Reading a minibinder interface on an Xcc1710-like protein

The surface this binder covers combines a helical face, neighbouring strands and the loops around them, with hydrophobic and charged side chains close together. It belongs to an Xcc1710-like domain-containing protein from Alphaproteobacteria. Every structure here, and every gain, loss or tie, is estimated by computation rather than measured.

Target sequence: MTQRRPRVWKSSRPRKRPDPLEFKEVTSQQETAISSYGDGGFRIGEQRSKGSILITPKGYYPWDAVEMASATLDNLKLIMDQSADIDILLVGTGDNMRPLNKPLRTSLEAAGIAVDIMATGAAARTYNILLAEGRKVAAALIAID

Starting binder: ETEKRREIRKAIKGFKELEELGVLGKRIVDIFIDKLEKIFDSDDPDDKKIVITIKAWIEALFEDQEGNGNSKFVFPL

Computed backbone of the complex, before any changes:
């Protein structure tokens, strides 16, 4: 019963910065299956997450990227920090396929992470299938309406 | 079993179309074509369920391309 509490933090930023990171620790990666997407966010199991999301082997977190141009190594640090446990990163680029910045892709691949890019809906569905296959998969998904 | 093999062939064609459209990348397509090829001659009922699940996934991806999503539920694991 020792480490199953989700962590919650409050947004307090004055200058339209993204909300502070909300960490949701999980006991197994199957708990991070995506139930739905749309309306500016995602549902993971029974929990609703607003905005873009990062999903890692340890849980899921708000991602402050509102579009692909906002993706940076800084805001993907949680993916990089867990790279030893991630074989595949699915990047959901929003309503339409959009490229990932080449230096960013190169950095992720140098860490041993295979990067696959698709529109967010396809990424969410593909994430679930790879998860069910037992693969070490993470996701970085731009929210769509 | 003949129906399963027919459905696998359709799924492989569907994956190749999704790759050509840019919906899925080559790595993802190759992973699942390889899986389908490994179970092509299997009589295991669990492998038949895998084919059904993959087929539904492909269909959902094509439906998403047509913009039909009012509720964007993802099929369960």
């Amino acid at each position: 019963m020792t480490q199953r509490r989700p962590r919650v933090w409050k947004s307090s930023r004055p200058r339209k910065r993204p909300d502070p990171l909300e960490f949701k620790e999980v006991t197994s990666q199957q708990e991070t299956a995506i139930s739905s997407y749309g309306d500016g966010g995602f549902r993971i199991g029974e929990q609703r997450s607003k905005g873009s999301i990062l999903i890692t082997p340890k849980g899921y977190y708000p991602w402050d990227a509102v579009e692909m141009a906002s993706a940076t190594l800084d805001n993907l640090k949680l993916i990089m920090d867990q790279s030893a446990d991630i074989d595949i990163l699915l990047v959901g680029t929003g309503d339409n396929m959009r490229p990932l910045n080449k230096p960013l892709r190169t950095s992720l691949e140098a860490a041993g992470i295979a990067v696959d890019i698709m529109a967010t809906g396809a990424a969410a569905r593909t994430y679930n299938i790879l998860l069910a296959e037992g693969r070490k998969v993470a996701a970085a998904l731009i929210a769509i309406d | 079993e003949t129906e399963k093999r027919r459905e696998i062939r359709k799924a492989i064609k569907g994956f190749k179309e999704l790759e050509e459209l840019g919906v899925l990348g080559k790595r993802i397509v190759d992973i699942f074509i390889d899986k389908l090829e490994k179970i092509f001659d299997s009589d295991d009922p669990d492998d038949k369920k895998i084919v059904i699940t993959i087929k539904a996934w492909i269909e959902a991806l094509f439906e998403d391309q047509e913009g039909n999503g009012n509720s964007k539920f993802v099929f369960p694991l």

The 77-residue minibinder lays its second and third helices against the target, while its tail loop runs alongside target S35 and Y37. Each step edits the incumbent, the best binder so far, and is compared with it.

Step 1. Problem: What follows from L61V in the third helix and K72R in the tail? Solution: Predicted binding is much weaker. Binder L61 rested against target A122, which valine only grazes. R72 preserves the lysine's contacts with target Y37 and D145, so the shortened side chain at 61 is the likelier cause, though it is not tested alone.

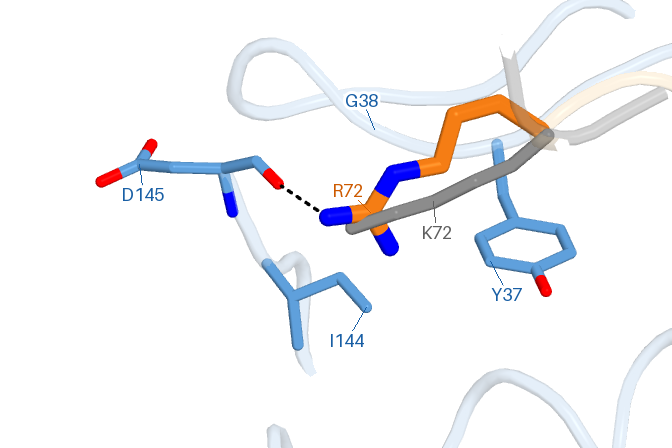
K72R near target Y37, I144 and D145, with the old side chain gray, the new one orange and target residues blue. Dashes in these pictures mark polar contacts in a single prediction; a bond that most other predictions lack is treated as absent in the text.

Step 2. Problem: How do K35R in the second helix, D64E in the third and L77N at the tail's end fare? Solution: Predicted binding is far weaker, with no reliable placement on the target. Binder K35 formed a salt bridge with target E133, and D64 with target R125. Both charges survive, but their reach changes, and polar asparagine replaces a leucine that lay against target N128 and A132. The blame cannot be divided.

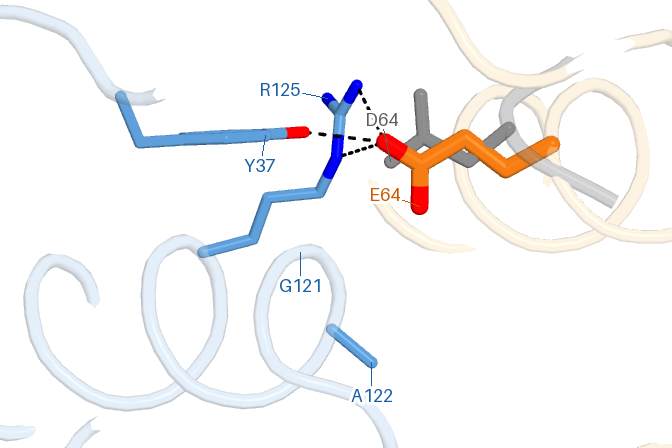
D64E beside target Y37, A122 and R125.

Step 3. Problem: What happens with W57Y in the third helix and G69L in the tail? Solution: The pair makes predicted binding much weaker, and the binder's position becomes uncertain. Binder W57 covered target R125, T126 and I129, while G69 had no lasting contact. A smaller ring or a less flexible loop could matter in this setting.

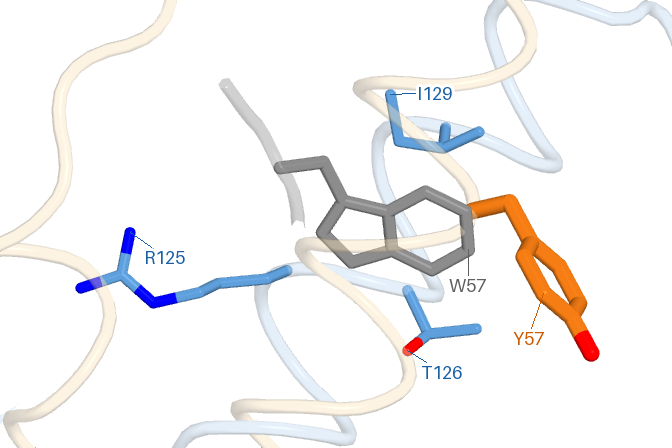
W57Y laid onto the earlier pose, near target R125, T126 and I129.

Step 4. Problem: Does the interface accept V23T, in the loop before the second helix, with I28L inside that helix? Solution: Predicted binding is far weaker, and no dependable pose emerges. Binder V23 only brushed target M118 and A122, whereas I28 pressed against target D116 and T126. Leucine has the same size but branches differently, which may spoil that fit.

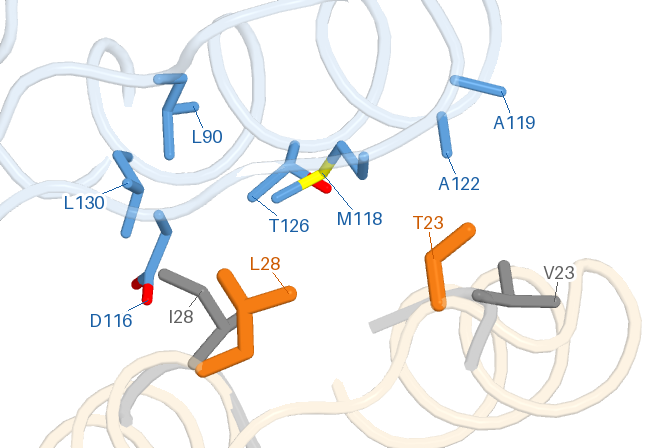
I28L and V23T near target D116, M118, A122 and T126.

Step 5. Problem: What do R27M and F32L in the second helix do together with F73Y in the tail? Solution: They leave predicted binding much weaker and the complex poorly defined. Methionine cannot replace binder R27's salt bridge to target D116, and leucine offers less surface than F32 laid over target I129, L130 and E133. Binder F73 hydrogen-bonded to target R125 through its backbone, making that edit a less obvious suspect.

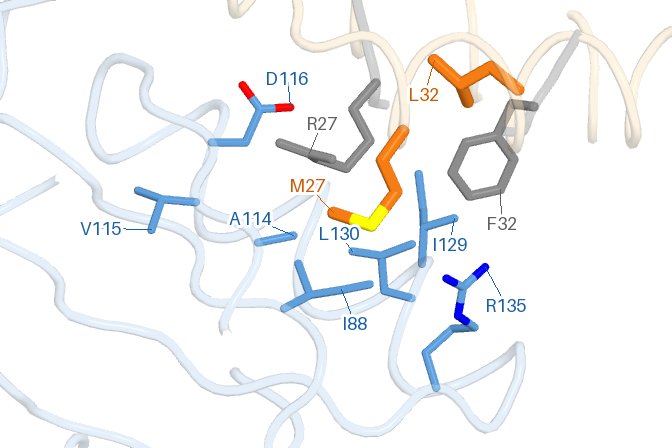
R27M and F32L near target A114, D116, I129 and L130.

Step 6. Problem: Where do W57T in the third helix and V74N in the tail lead? Solution: To much weaker predicted binding. Binder T57 reaches target I129 but no longer R125 or T126. N74 touches target S36, giving up valine's backbone pairing with target S35 and its packing on Y37, R125 and N128. Binder K72 also trades target Y37 for a salt bridge to D39. Lost hydrophobic coverage and a displaced tail probably outweigh that gain.

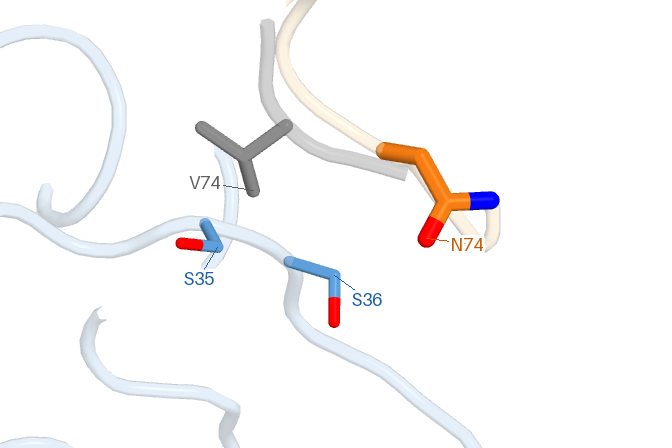
V74N near target S35 and S36, with the old binder laid onto the new pose.

Step 7. Problem: What is the effect of L24Y before the second helix, I31F within it and L77A in the tail? Solution: Predicted binding is far weaker, without a trustworthy pose. Rings may crowd the places where binder L24 skimmed target M118 and T126 and binder I31 met target R135. Alanine also removes most of the side chain that lay on target N128 and A132.

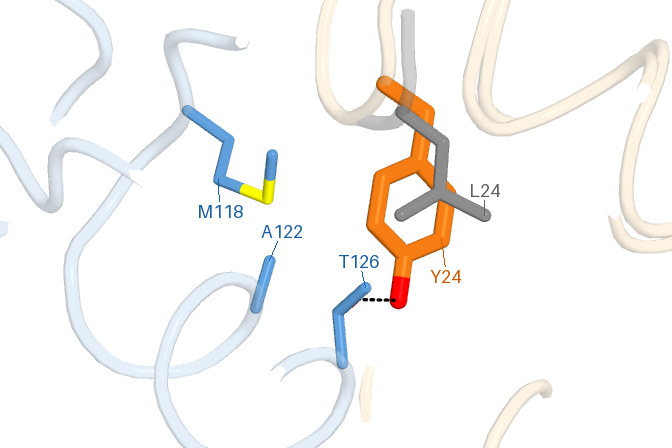
L24Y near target M118, A122 and T126.

Step 8. Problem: How does I28H in the second helix combine with L77S in the tail? Solution: Predicted binding is much weaker, and the binder finds no settled position. Both edits put polar groups where hydrocarbon side chains packed, at target D116 and T126 for the first and N128 and A132 for the second. Burying such groups without good partners can be costly.

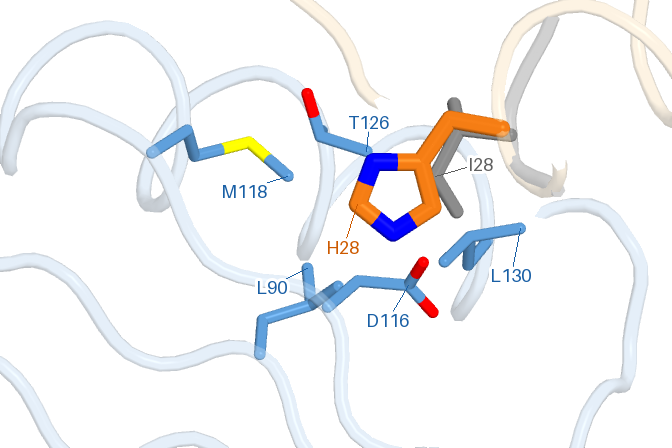
I28H laid onto the earlier pose, near target D116, T126 and L130.

Step 9. Problem: What about R27K and I28V, neighbours in the second helix? Solution: Predicted binding is weaker. Binder K27 bridges to target E109 instead of D116, loses its packing on target A114 and stays near the like charge of target R105. V28 still meets target D116 and T126. New hydrogen bonds to target V115 and D116 apparently do not repay the smaller side chains and changed salt bridge.

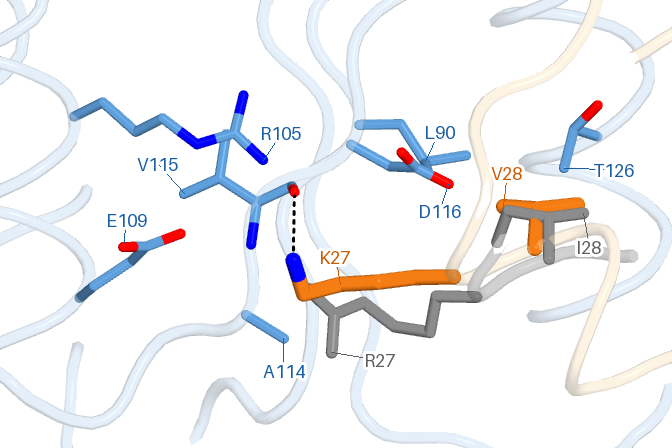
R27K and I28V near target R105, E109, D116 and T126.

Step 10. Problem: What do the tail edits K72R and F75Y produce? Solution: Predicted binding is stronger, and this becomes the incumbent. The pose shifts: R72 has no lasting target contact, while Y75 takes over backbone pairing and packing with target Y37, replacing a phenylalanine that just skimmed target N128. Binder L77 now packs against target I34 and pairs with the backbone of S35. The realigned tail may explain the gain, despite the loss of binder R27's bridge to target D116.

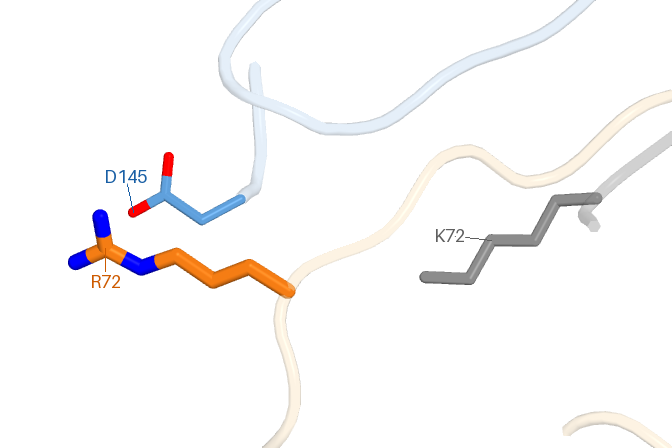
K72R near target D145, with the old binder laid onto the new pose.

Step 11. Problem: How does the new incumbent respond to K26R in the second helix and D64E in the third? Solution: Predicted binding is far weaker. Position 26 loses only a faint touch on target D116. Binder E64 keeps the salt bridge to target R125, adds packing there and hydrogen-bonds to target Y37. These contacts do not explain the decline.

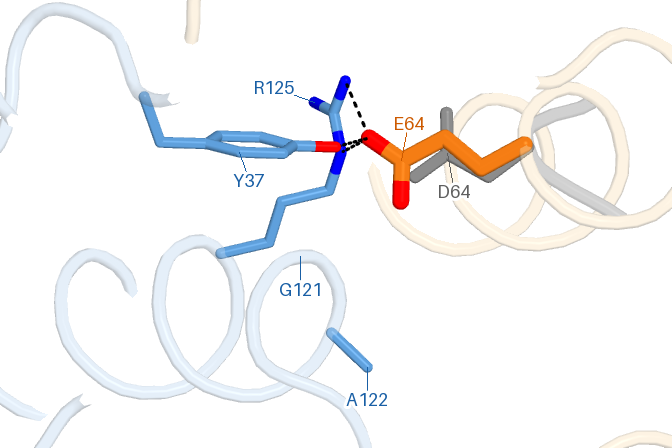
D64E near target Y37, G121 and R125.

Step 12. Problem: What changes with V23I and K26Q, around the start of the second helix? Solution: Predicted binding is about the same, so the incumbent stays. I23 grazes target M118 and A122 as valine did, and Q26 loses lysine's marginal contact with target D116. The pose shifts, moving binder Y75 from target Y37 to A33, which suggests that the tail has several comparable placements.

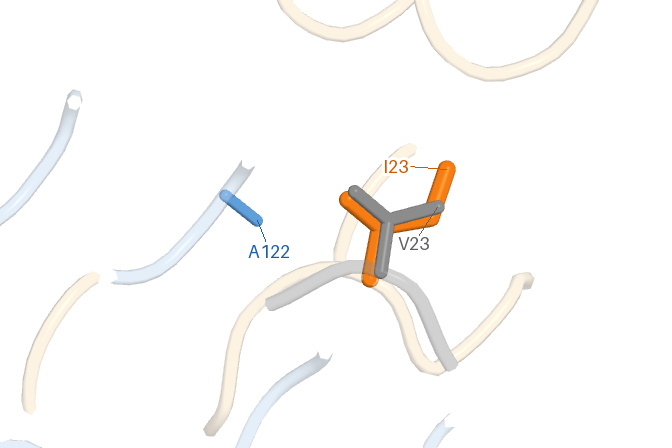
V23I near target A122.

Step 13. Problem: What results from W57Y, A60D and D64E, all in the third helix? Solution: Predicted binding is much weaker, with no convincing pose. All three original side chains contacted target R125. Acids at 60 and 64, a helical turn apart, might compete for that arginine, but this is unconfirmed. D64E has now accompanied a large loss in each of its appearances, though never alone.

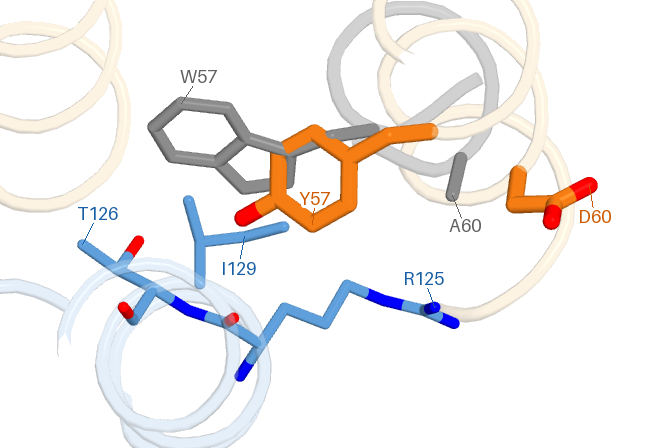
W57Y and A60D laid onto the earlier pose, near target R125, T126 and I129.

Step 14. Problem: How do T53R in the third helix and G69L and F73E in the tail perform? Solution: Stronger predicted binding makes this the incumbent. Binder R53 lies against target I129 and A132, where threonine only brushed I129. L69 lightly touches target Y37 and R125, and E73 hydrogen-bonds to R125 through its backbone, replacing phenylalanine's glancing contacts. As the pose shifts, binder R72 takes target Y37 back from Y75, and binder R27 regains its bridge to target D116. No single edit can claim the gain.

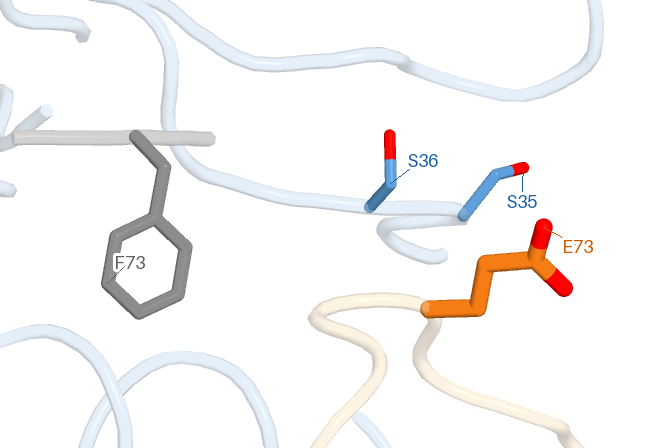
F73E near target S35 and S36, with the old binder laid onto the new pose.

Step 15. Problem: What comes of W57Y in the third helix with Y75P in the tail? Solution: Predicted binding is stronger, and both edits enter the incumbent. Binder Y57 retains tryptophan's packing on target R125, T126 and I129 and adds a hydrogen bond to T126. P75 replaces a now disengaged tyrosine, grazes target R125 and may stiffen the tail. Since W57Y accompanied losses in steps 3 and 13, its value seems to depend on the surrounding sequence.

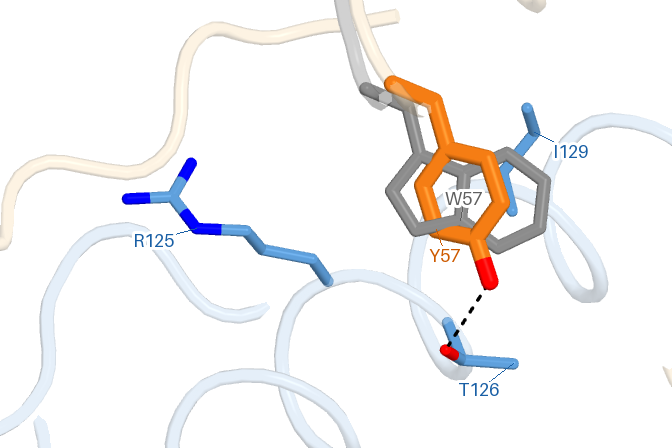
W57Y against target R125, T126 and I129.

Step 16. Problem: What do I28A and I31V do to the second helix's hold? Solution: Predicted binding is far weaker. Binder A28 makes a backbone hydrogen bond to target D116 but loses the packing on D116 and T126, and binder R27's salt bridge disappears. V31 sits more closely on target L130 and R135 than isoleucine did, so the lost bulk at 28 is the likelier cause.

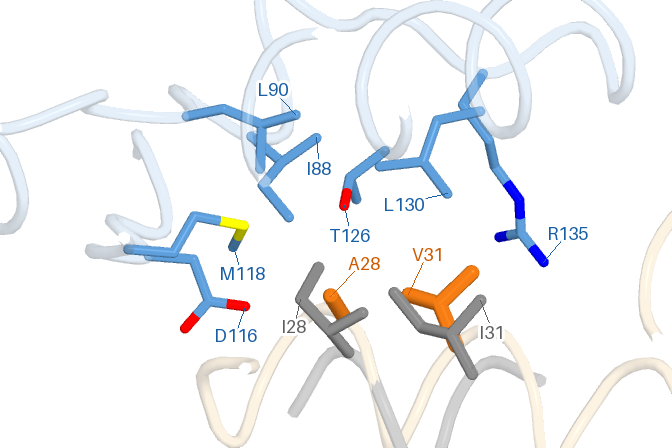
I28A and I31V near target D116, T126, L130 and R135.

Step 17. Problem: What is the result of K35R in the second helix and A60D in the third? Solution: Predicted binding is essentially unchanged, and the incumbent remains. R35 keeps lysine's salt bridge to target E133. D60 packs on target R125 as alanine did and adds a salt bridge, whose benefit may be offset by the cost of shedding water.

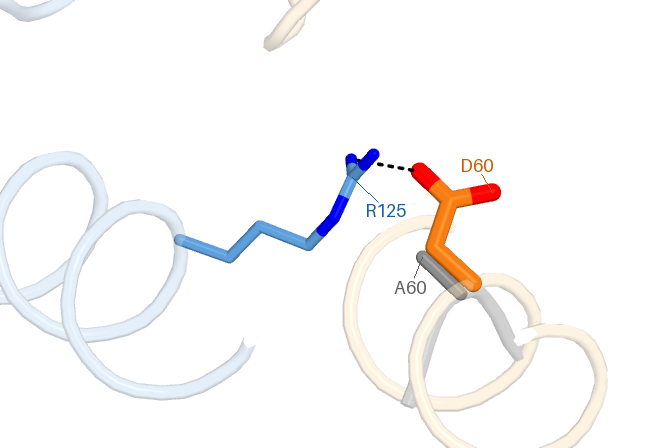
A60D beside target R125.

The best design is the incumbent from step 15, carrying T53R, W57Y, G69L, K72R, F73E and F75P relative to the start. Its predicted binding is far stronger, and its interface is modelled with confidence.

Final binder: ETEKRREIRKAIKGFKELEELGVLGKRIVDIFIDKLEKIFDSDDPDDKKIVIRIKAYIEALFEDQEGNLNSREVPPL

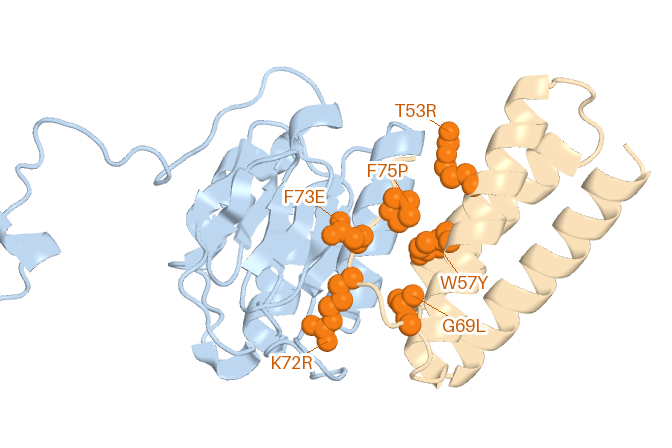
The whole final complex, with the target pale blue, the binder pale orange and side chains that differ from the start as orange spheres.

The predictions favor hydrophobic coverage of the target's helical face, flanked by complementary charges. Binder F32 covers target I129 and L130, L61 meets target A122, and Y57 supplies a ring with a hydrogen bond to target T126. Isoleucine appears to suit binder position 28, since every replacement accompanied weaker predicted binding. Binder R27 answers target D116, while K35 and R53 answer target E133.

In the tail, the predictions favor backbone pairing from binder R72 to target Y37 and from V74 to target S35, with hydrophobic side chains at 74 and 77 against target N128. They argue against shrinking 28 or 61, removing the ring at 57, putting polar residues at 74 or 77, and lengthening D64. Because the edits came in groups, these preferences remain inferences, and an added salt bridge or hydrogen bond does not by itself ensure stronger predicted binding.